Side-chain changes in a minibinder against a bacterial STAS/SEC14 domain-containing protein

The site on this bacterial STAS/SEC14 domain-containing protein posed a mixed chemical problem: a helical surface bearing both nonpolar and polar side chains, bordered by charged loops. A 93-residue minibinder had to cover the nonpolar parts while accommodating the charges around them.

Target sequence: MPYRIEYIENEGGLIVSWTGKIAADEVIQSYRDRFAPLERLKKLRYIITDYTEMEVFELKPEDIKIIAAISNHAAKNNRDLFAVAIMPKDFAFGLARMFQSYADDDTTGWHTLVTRTRKEAEEWLYGALSPDLKFRNP

Starting binder sequence: MSLAEKVFKTEDDLFDLYRDVAKGLNAPEKRELKDLYHKYFILAYDLGEKVPKVKGKEEEEKIIKELEKIAEEYPKEVEELVKEFEERRKAAQ

In silico complex, binder last:
Amino acid sequence: MPYRIEYIENEGGLIVSWTGKIAADEVIQSYRDRFAPLERLKKLRYIITDYTEMEVFELKPEDIKIIAAISNHAAKNNRDLFAVAIMPKDFAFGLARMFQSYADDDTTGWHTLVTRTRKEAEEWLYGALSPDLKFRNP
Amino acid sequence: MSLAEKVFKTEDDLFDLYRDVAKGLNAPEKRELKDLYHKYFILAYDLGEKVPKVKGKEEEEKIIKELEKIAEEYPKEVEELVKEFEERRKAAQ
């Protein structure tokens, strides 16, 4: 499986990490998986989607619309979410910003960012939520 | 600047203008602006998909010209759309 979802319960954090070649149906499924347990969704404070180890990104603009729709539906149960994508590669960065245009508006209430590095993502969350975040379970 | 980098810069400039203009708009107006941004983003994205297949300077120059066309047309259409929004607001007073 090209992605891993880690729940950091004490921080209300979710980290989705990707490796290798990424197909559109896998990304779509990861969005269903990350929001599926309703009680977890309600408790989330942040999501990090980490594409650092991604090599091939097969998503197209129409796929972005699908994951945005999933996210907009999920937002009905959590309007205070901080979502950051780590996208080192230019060829996929534009698609991440397209997603941001759908998800970071009056529809979701979410705060979103697209960054190049894990350090940048963590620093943004330190400032937005708490400098005490560890981004791991005890 | 490589051809891939030129495509990325075009995509980046499209988003930046969308983001900056959207700050002053209400929800219906933002939706219209998003549609315009998405139209031009898809044009740039489709050019980007051609980049790995480019053979020679003629094909490269053709893509550069299309990117330049996007860069010229999109801001003008954004400006026209914003003017339409302003006229609608005056008519509603």

All structures, and all judgments of stronger, weaker or unchanged binding, were computed rather than measured.

On the binder's first helix, Phe8 lay against target Asp90 and Phe93, while Asp12, Phe15 and Asp16 engaged target Arg97. On its second, Phe41 covered target Gly94, Leu95 and Met98. Each step made one change to the working design, the best binder up to that point.

The first step, K34Q, was predicted to be equivalent to the starting design. Binder Lys34, on the second helix, hydrogen-bonded to the backbone of target Ser101, and glutamine preserved that bond, which apparently needed no charge. Lysine was retained.

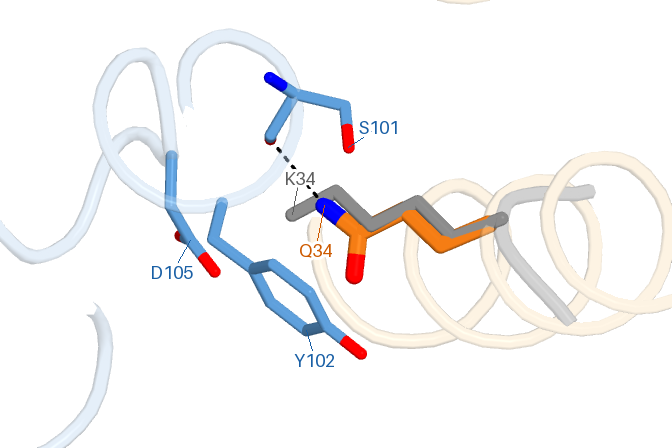
K34Q, with the old side chain in gray, the new one in orange, and target Ser101, Tyr102 and Asp105 in blue. Throughout, dashed lines are the polar contacts of just the one model drawn; only those that persist from model to model count as bonds in the text.

With H38F, the binder ranked below the working design in predicted binding. His38, on the binder's second helix, had contacted target Met98 and Tyr102 and hydrogen-bonded to Ser101 and Tyr102. Phenylalanine kept only Met98 and otherwise met target Pro61, Glu62 and Lys65, suggesting that the larger ring fitted the original space poorly.

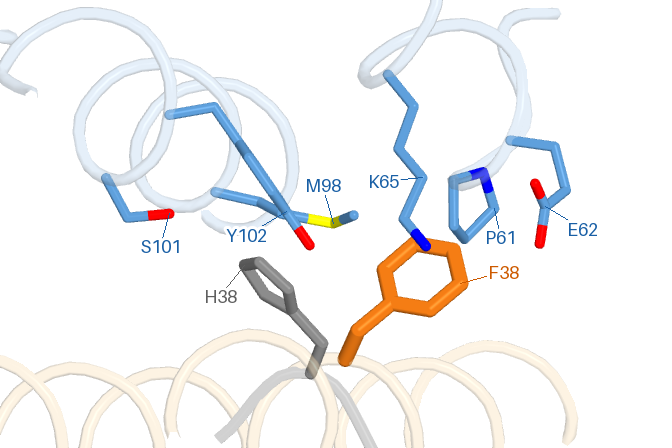
H38F with target Pro61, Glu62, Lys65, Met98, Ser101 and Tyr102.

The computed effect of F15Q was strongly unfavorable for binding. Binder Phe15 had rested on target Arg97. Glutamine still touched that residue and added hydrogen bonds to it and to target Gln100, but these seemingly could not replace a flat aromatic face against the arginine.

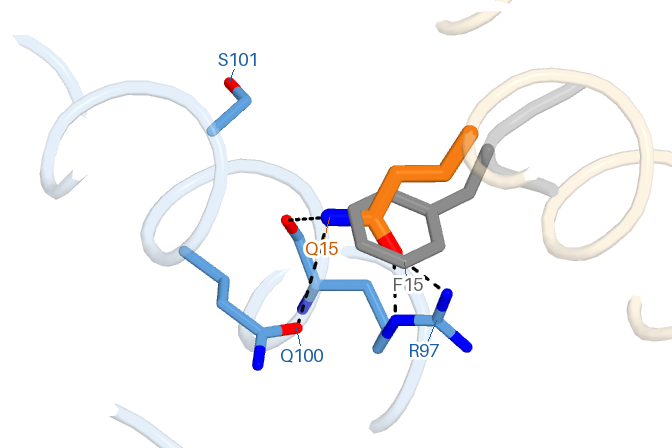
F15Q with target Arg97, Gln100 and Ser101.

Against the working design, Y37P was predicted to be worse. Binder Tyr37 had leaned on target Ser101, whereas proline made no lasting contact. Proline also lacks a backbone amide hydrogen and may have disturbed the binder's second helix. Binder Tyr18 lost its contact with target Ser101, although binder Phe15 gained contacts with target Ser101 and Met98.

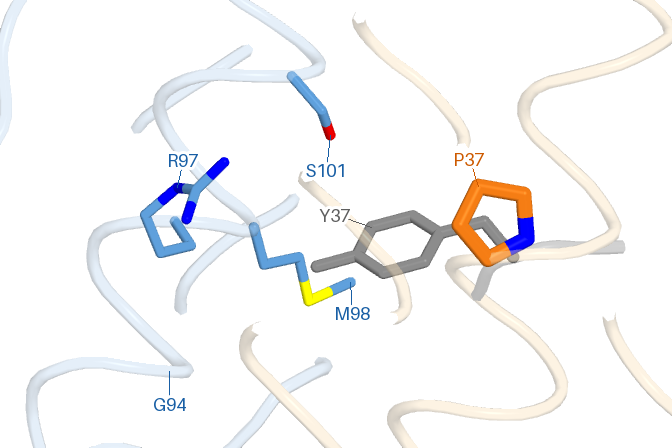
Y37P with target Gly94, Arg97, Met98 and Ser101.

With F15K, the binder ranked far below the working design in modelled binding. The variant could not be placed reliably on the target, so its contacts were unknown. Exchanging the ring for a positive charge beside target Arg97 plausibly combined lost packing with repulsion. The starting sequence remained the working design.

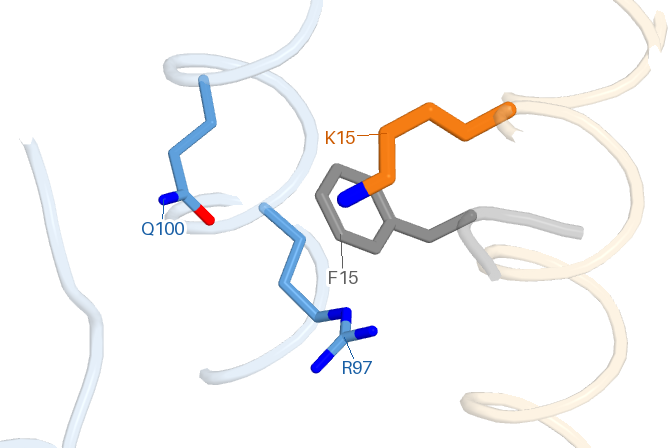
F15K with target Arg97 and Gln100.

The predicted effect of K34R was strongly favorable for binding. Where lysine had bonded to the backbone of target Ser101, arginine lay along Ser101 and Tyr102 and formed a salt bridge with target Asp105. Its longer reach and broad guanidinium group probably allowed packing and charge pairing together. Binder Tyr18 also gained a hydrogen bond to the Ser101 backbone, and binder Phe15 reached target Gln100. The change was carried forward.

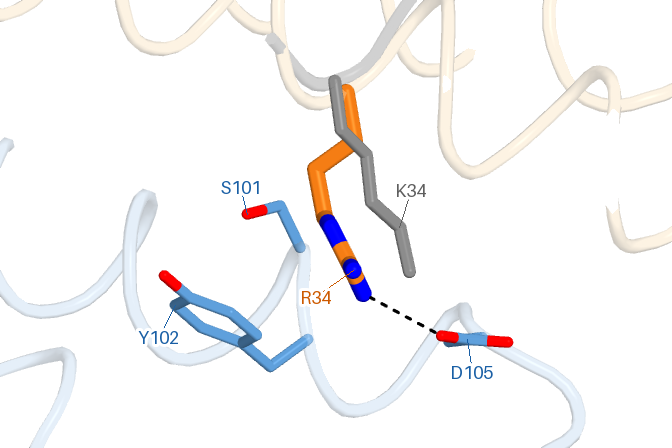
K34R with target Ser101, Tyr102 and Asp105.

Compared with this new working design, R34F was computed to be far worse. No dependable bound arrangement emerged. Phenylalanine could not have reproduced the salt bridge to target Asp105, and nonpolar bulk alone appeared unsuited to this polar edge.

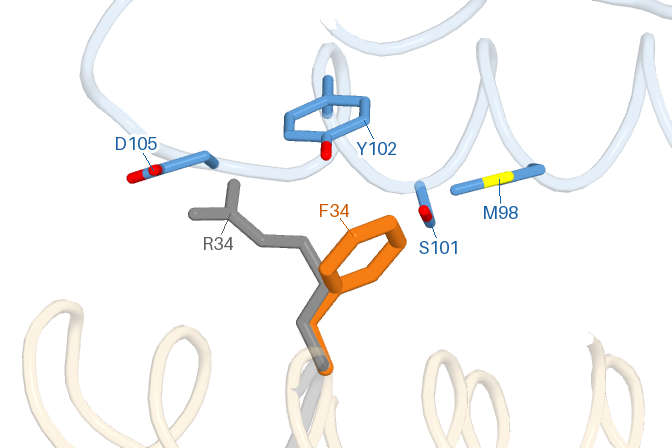
R34F laid onto the earlier design's pose, with target Met98, Ser101, Tyr102 and Asp105.

With R19Y, the binder ranked above the working design in predicted binding. Arg19, on the binder's first helix, had placed a positive charge near target Arg97. Tyrosine only grazed target Asp104, so relief of repulsion was a likelier cause than new packing. Binder Tyr18 lost its hydrogen bond to the target backbone. The change was kept alongside K34R.

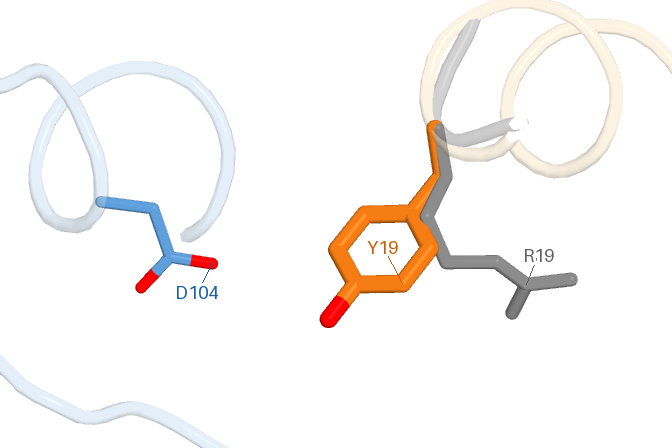
R19Y with target Asp104.

Y18N had a strongly unfavorable effect on modelled binding. Tyr18, on the binder's first helix, had rested against target Ser101, and the shorter asparagine made no persistent contact, probably for lack of reach. A restored hydrogen bond from binder His38 to target Tyr102 did not compensate.

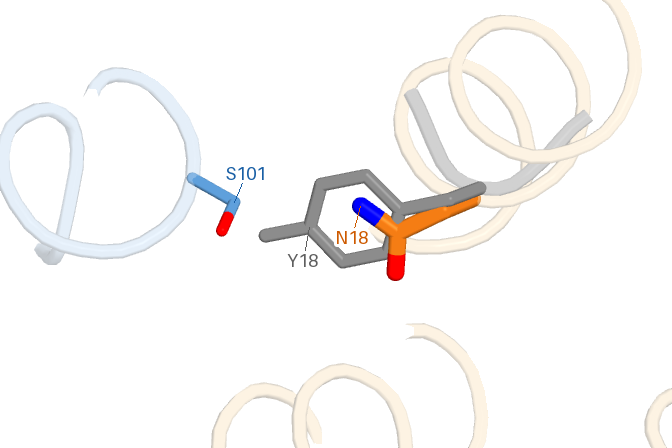
Y18N with target Ser101.

Relative to the working design, A27P was predicted to be equivalent. Both alanine and proline contacted target Asp106. The position lay near the beginning of the binder's second helix, where proline is often tolerated. Alanine stayed.

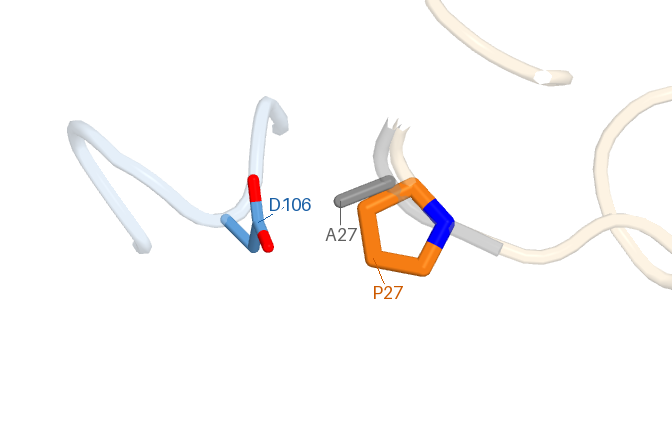
A27P with target Asp106.

With E11I, expected binding fell far below that of the working design. Glu11, on the binder's first helix, had only brushed target Gly94, while isoleucine packed against target Phe91. Binder Lys30 and His38 also regained polar contacts with target Asp106 and Tyr102, respectively. These contacts did not explain the loss.

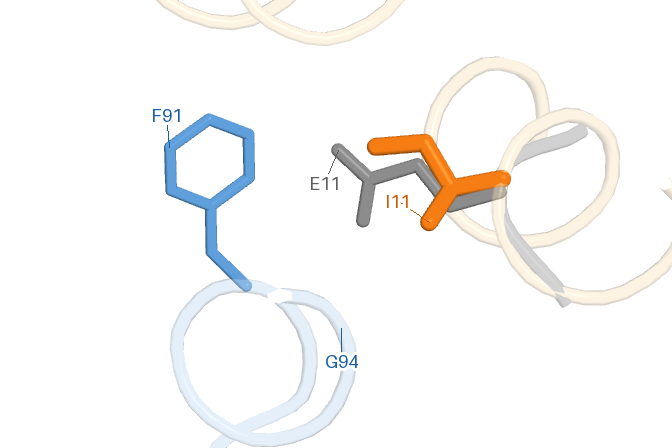
E11I with target Phe91 and Gly94.

The computed effect of F8M was strongly unfavorable. Binder Phe8 had spanned target Asp90 and Phe93, but methionine retained only Asp90. A flexible chain was apparently a poor substitute for contact between two aromatic rings.

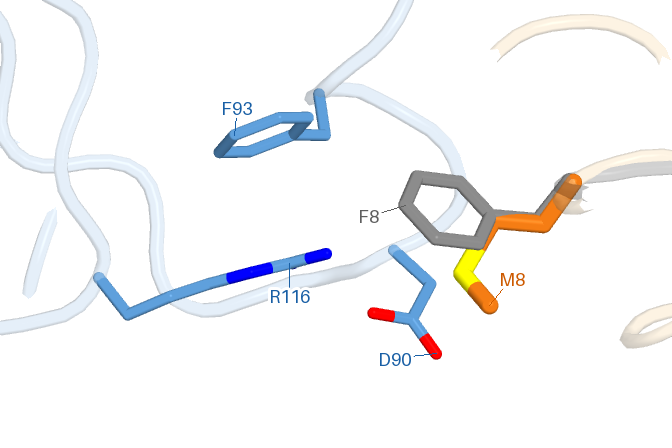
F8M with target Asp90, Phe93 and Arg116.

Against the working design, Y18L was predicted to be worse. Leucine made only glancing contact with target Ser101, where tyrosine had packed. The penalty was smaller than with asparagine, consistent with a larger, nonpolar side chain replacing part of the ring's contribution.

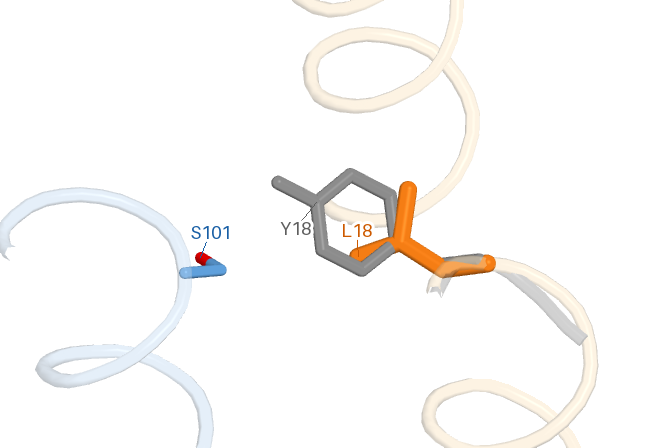
Y18L with target Ser101.

With F15L, the binder ranked far below the working design in computed binding. Leucine stayed against target Arg97 but lost Gln100, and binder Tyr18 left target Ser101. New contacts from binder Tyr19 to target Gln100 and Asp104 did not offset this. Together with the glutamine and lysine results, this suggested that position 15 needed aromatic shape as well as hydrophobicity.

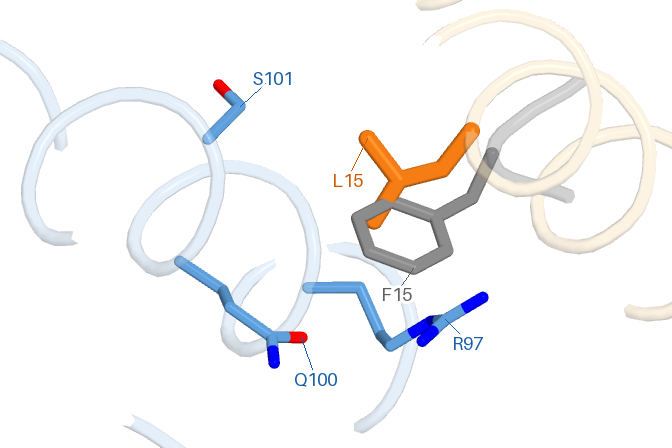
F15L with target Arg97, Gln100 and Ser101.

The predicted effect of H38V was favorable for binding. Valine preserved histidine's packing against target Met98 and Tyr102 while giving up its hydrogen bond to Ser101. That bond thus seemed dispensable, and phenylalanine's earlier loss more likely reflected size or shape. Binder Lys30 regained its salt bridge to target Asp106, although that had also happened in losing variants. The change joined the working design.

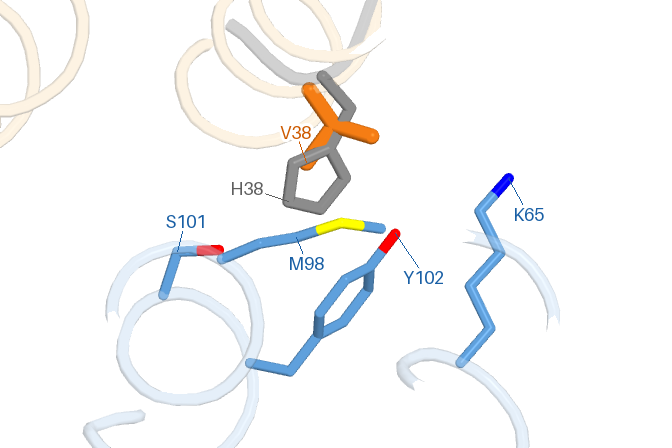
H38V with target Lys65, Met98, Ser101 and Tyr102.

Compared with the updated working design, Y37E was computed to be worse. Glutamate lost tyrosine's contact with target Ser101 and found no steady partner. Contacts along the binder's first helix also shifted, with Phe8 leaving target Phe93 and Tyr18 leaving Ser101. As with proline, removing this ring may have unsettled neighboring packing.

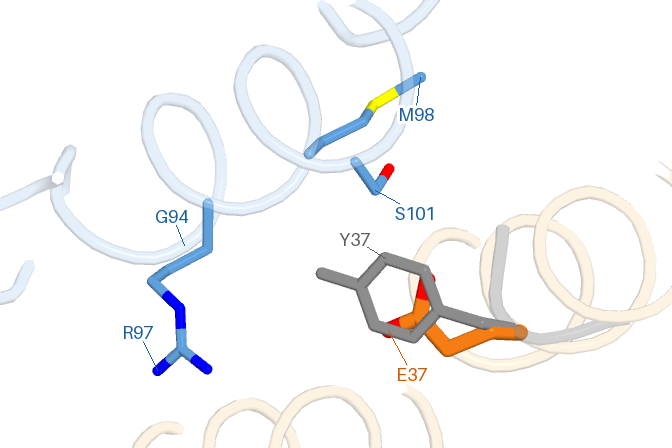
Y37E with target Gly94, Arg97, Met98 and Ser101.

With E73D, the binder ranked alongside the working design in predicted binding. Neither side chain at this position on the binder's third helix made sustained target contact, and the charge was conserved. The change was not kept.

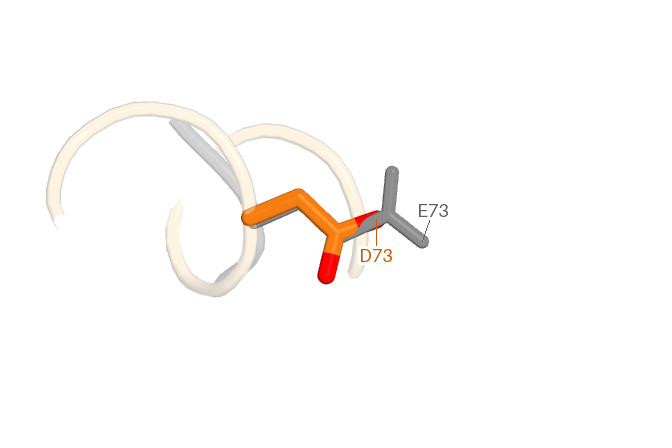
E73D, with no target residue close enough to be drawn.

The modelled effect of Y45R was neutral for binding. On the binder's second helix, arginine maintained tyrosine's contacts with target Pro61 and Leu95, presumably through its aliphatic stem. It also touched target Phe91 and hydrogen-bonded to its backbone, without evident net benefit. Tyrosine was retained.

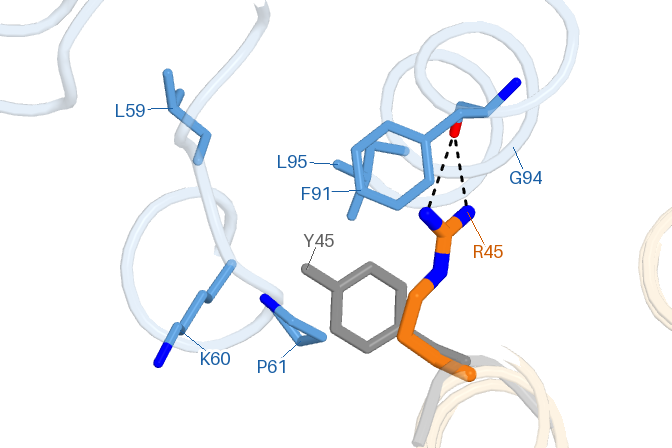
Y45R with target Leu59, Lys60, Pro61, Phe91, Gly94 and Leu95.

The best design overall carried R19Y/K34R/H38V. It had a confidently modelled interface and was predicted to bind far better than the starting design.

Final binder sequence: MSLAEKVFKTEDDLFDLYYDVAKGLNAPEKRELRDLYVKYFILAYDLGEKVPKVKGKEEEEKIIKELEKIAEEYPKEVEELVKEFEERRKAAQ

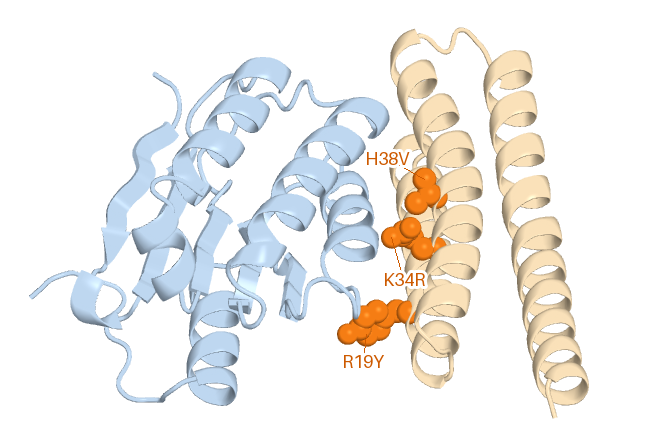
The final complex, with the target in pale blue, the binder in pale orange and the R19Y/K34R/H38V side chains as orange spheres.

The predictions favored a binder with aromatic side chains along the target helix: Phe8 against target Phe93, Phe15 against Arg97 and Gln100, and Tyr18 and Tyr37 against Ser101. They preferred compact, nonpolar valine at binder position 38, beside target Met98 and Tyr102, and uncharged tyrosine over arginine at 19. At 34 they favored arginine, which still lay against target Ser101 and Tyr102 in the final model, although its Asp105 salt bridge was no longer seen. Binder Phe41 and Ile42 supplied further packing, and salt bridges joined binder Asp12 and Asp16 to target Arg97, Lys30 to target Asp106, and Glu49 to target Lys60, but none of these positions was varied. The predictions argued against removing the rings at binder positions 8, 15, 18 and 37, placing positive charge near target Arg97, putting phenylalanine at 34 or 38, and replacing binder Glu11 with isoleucine.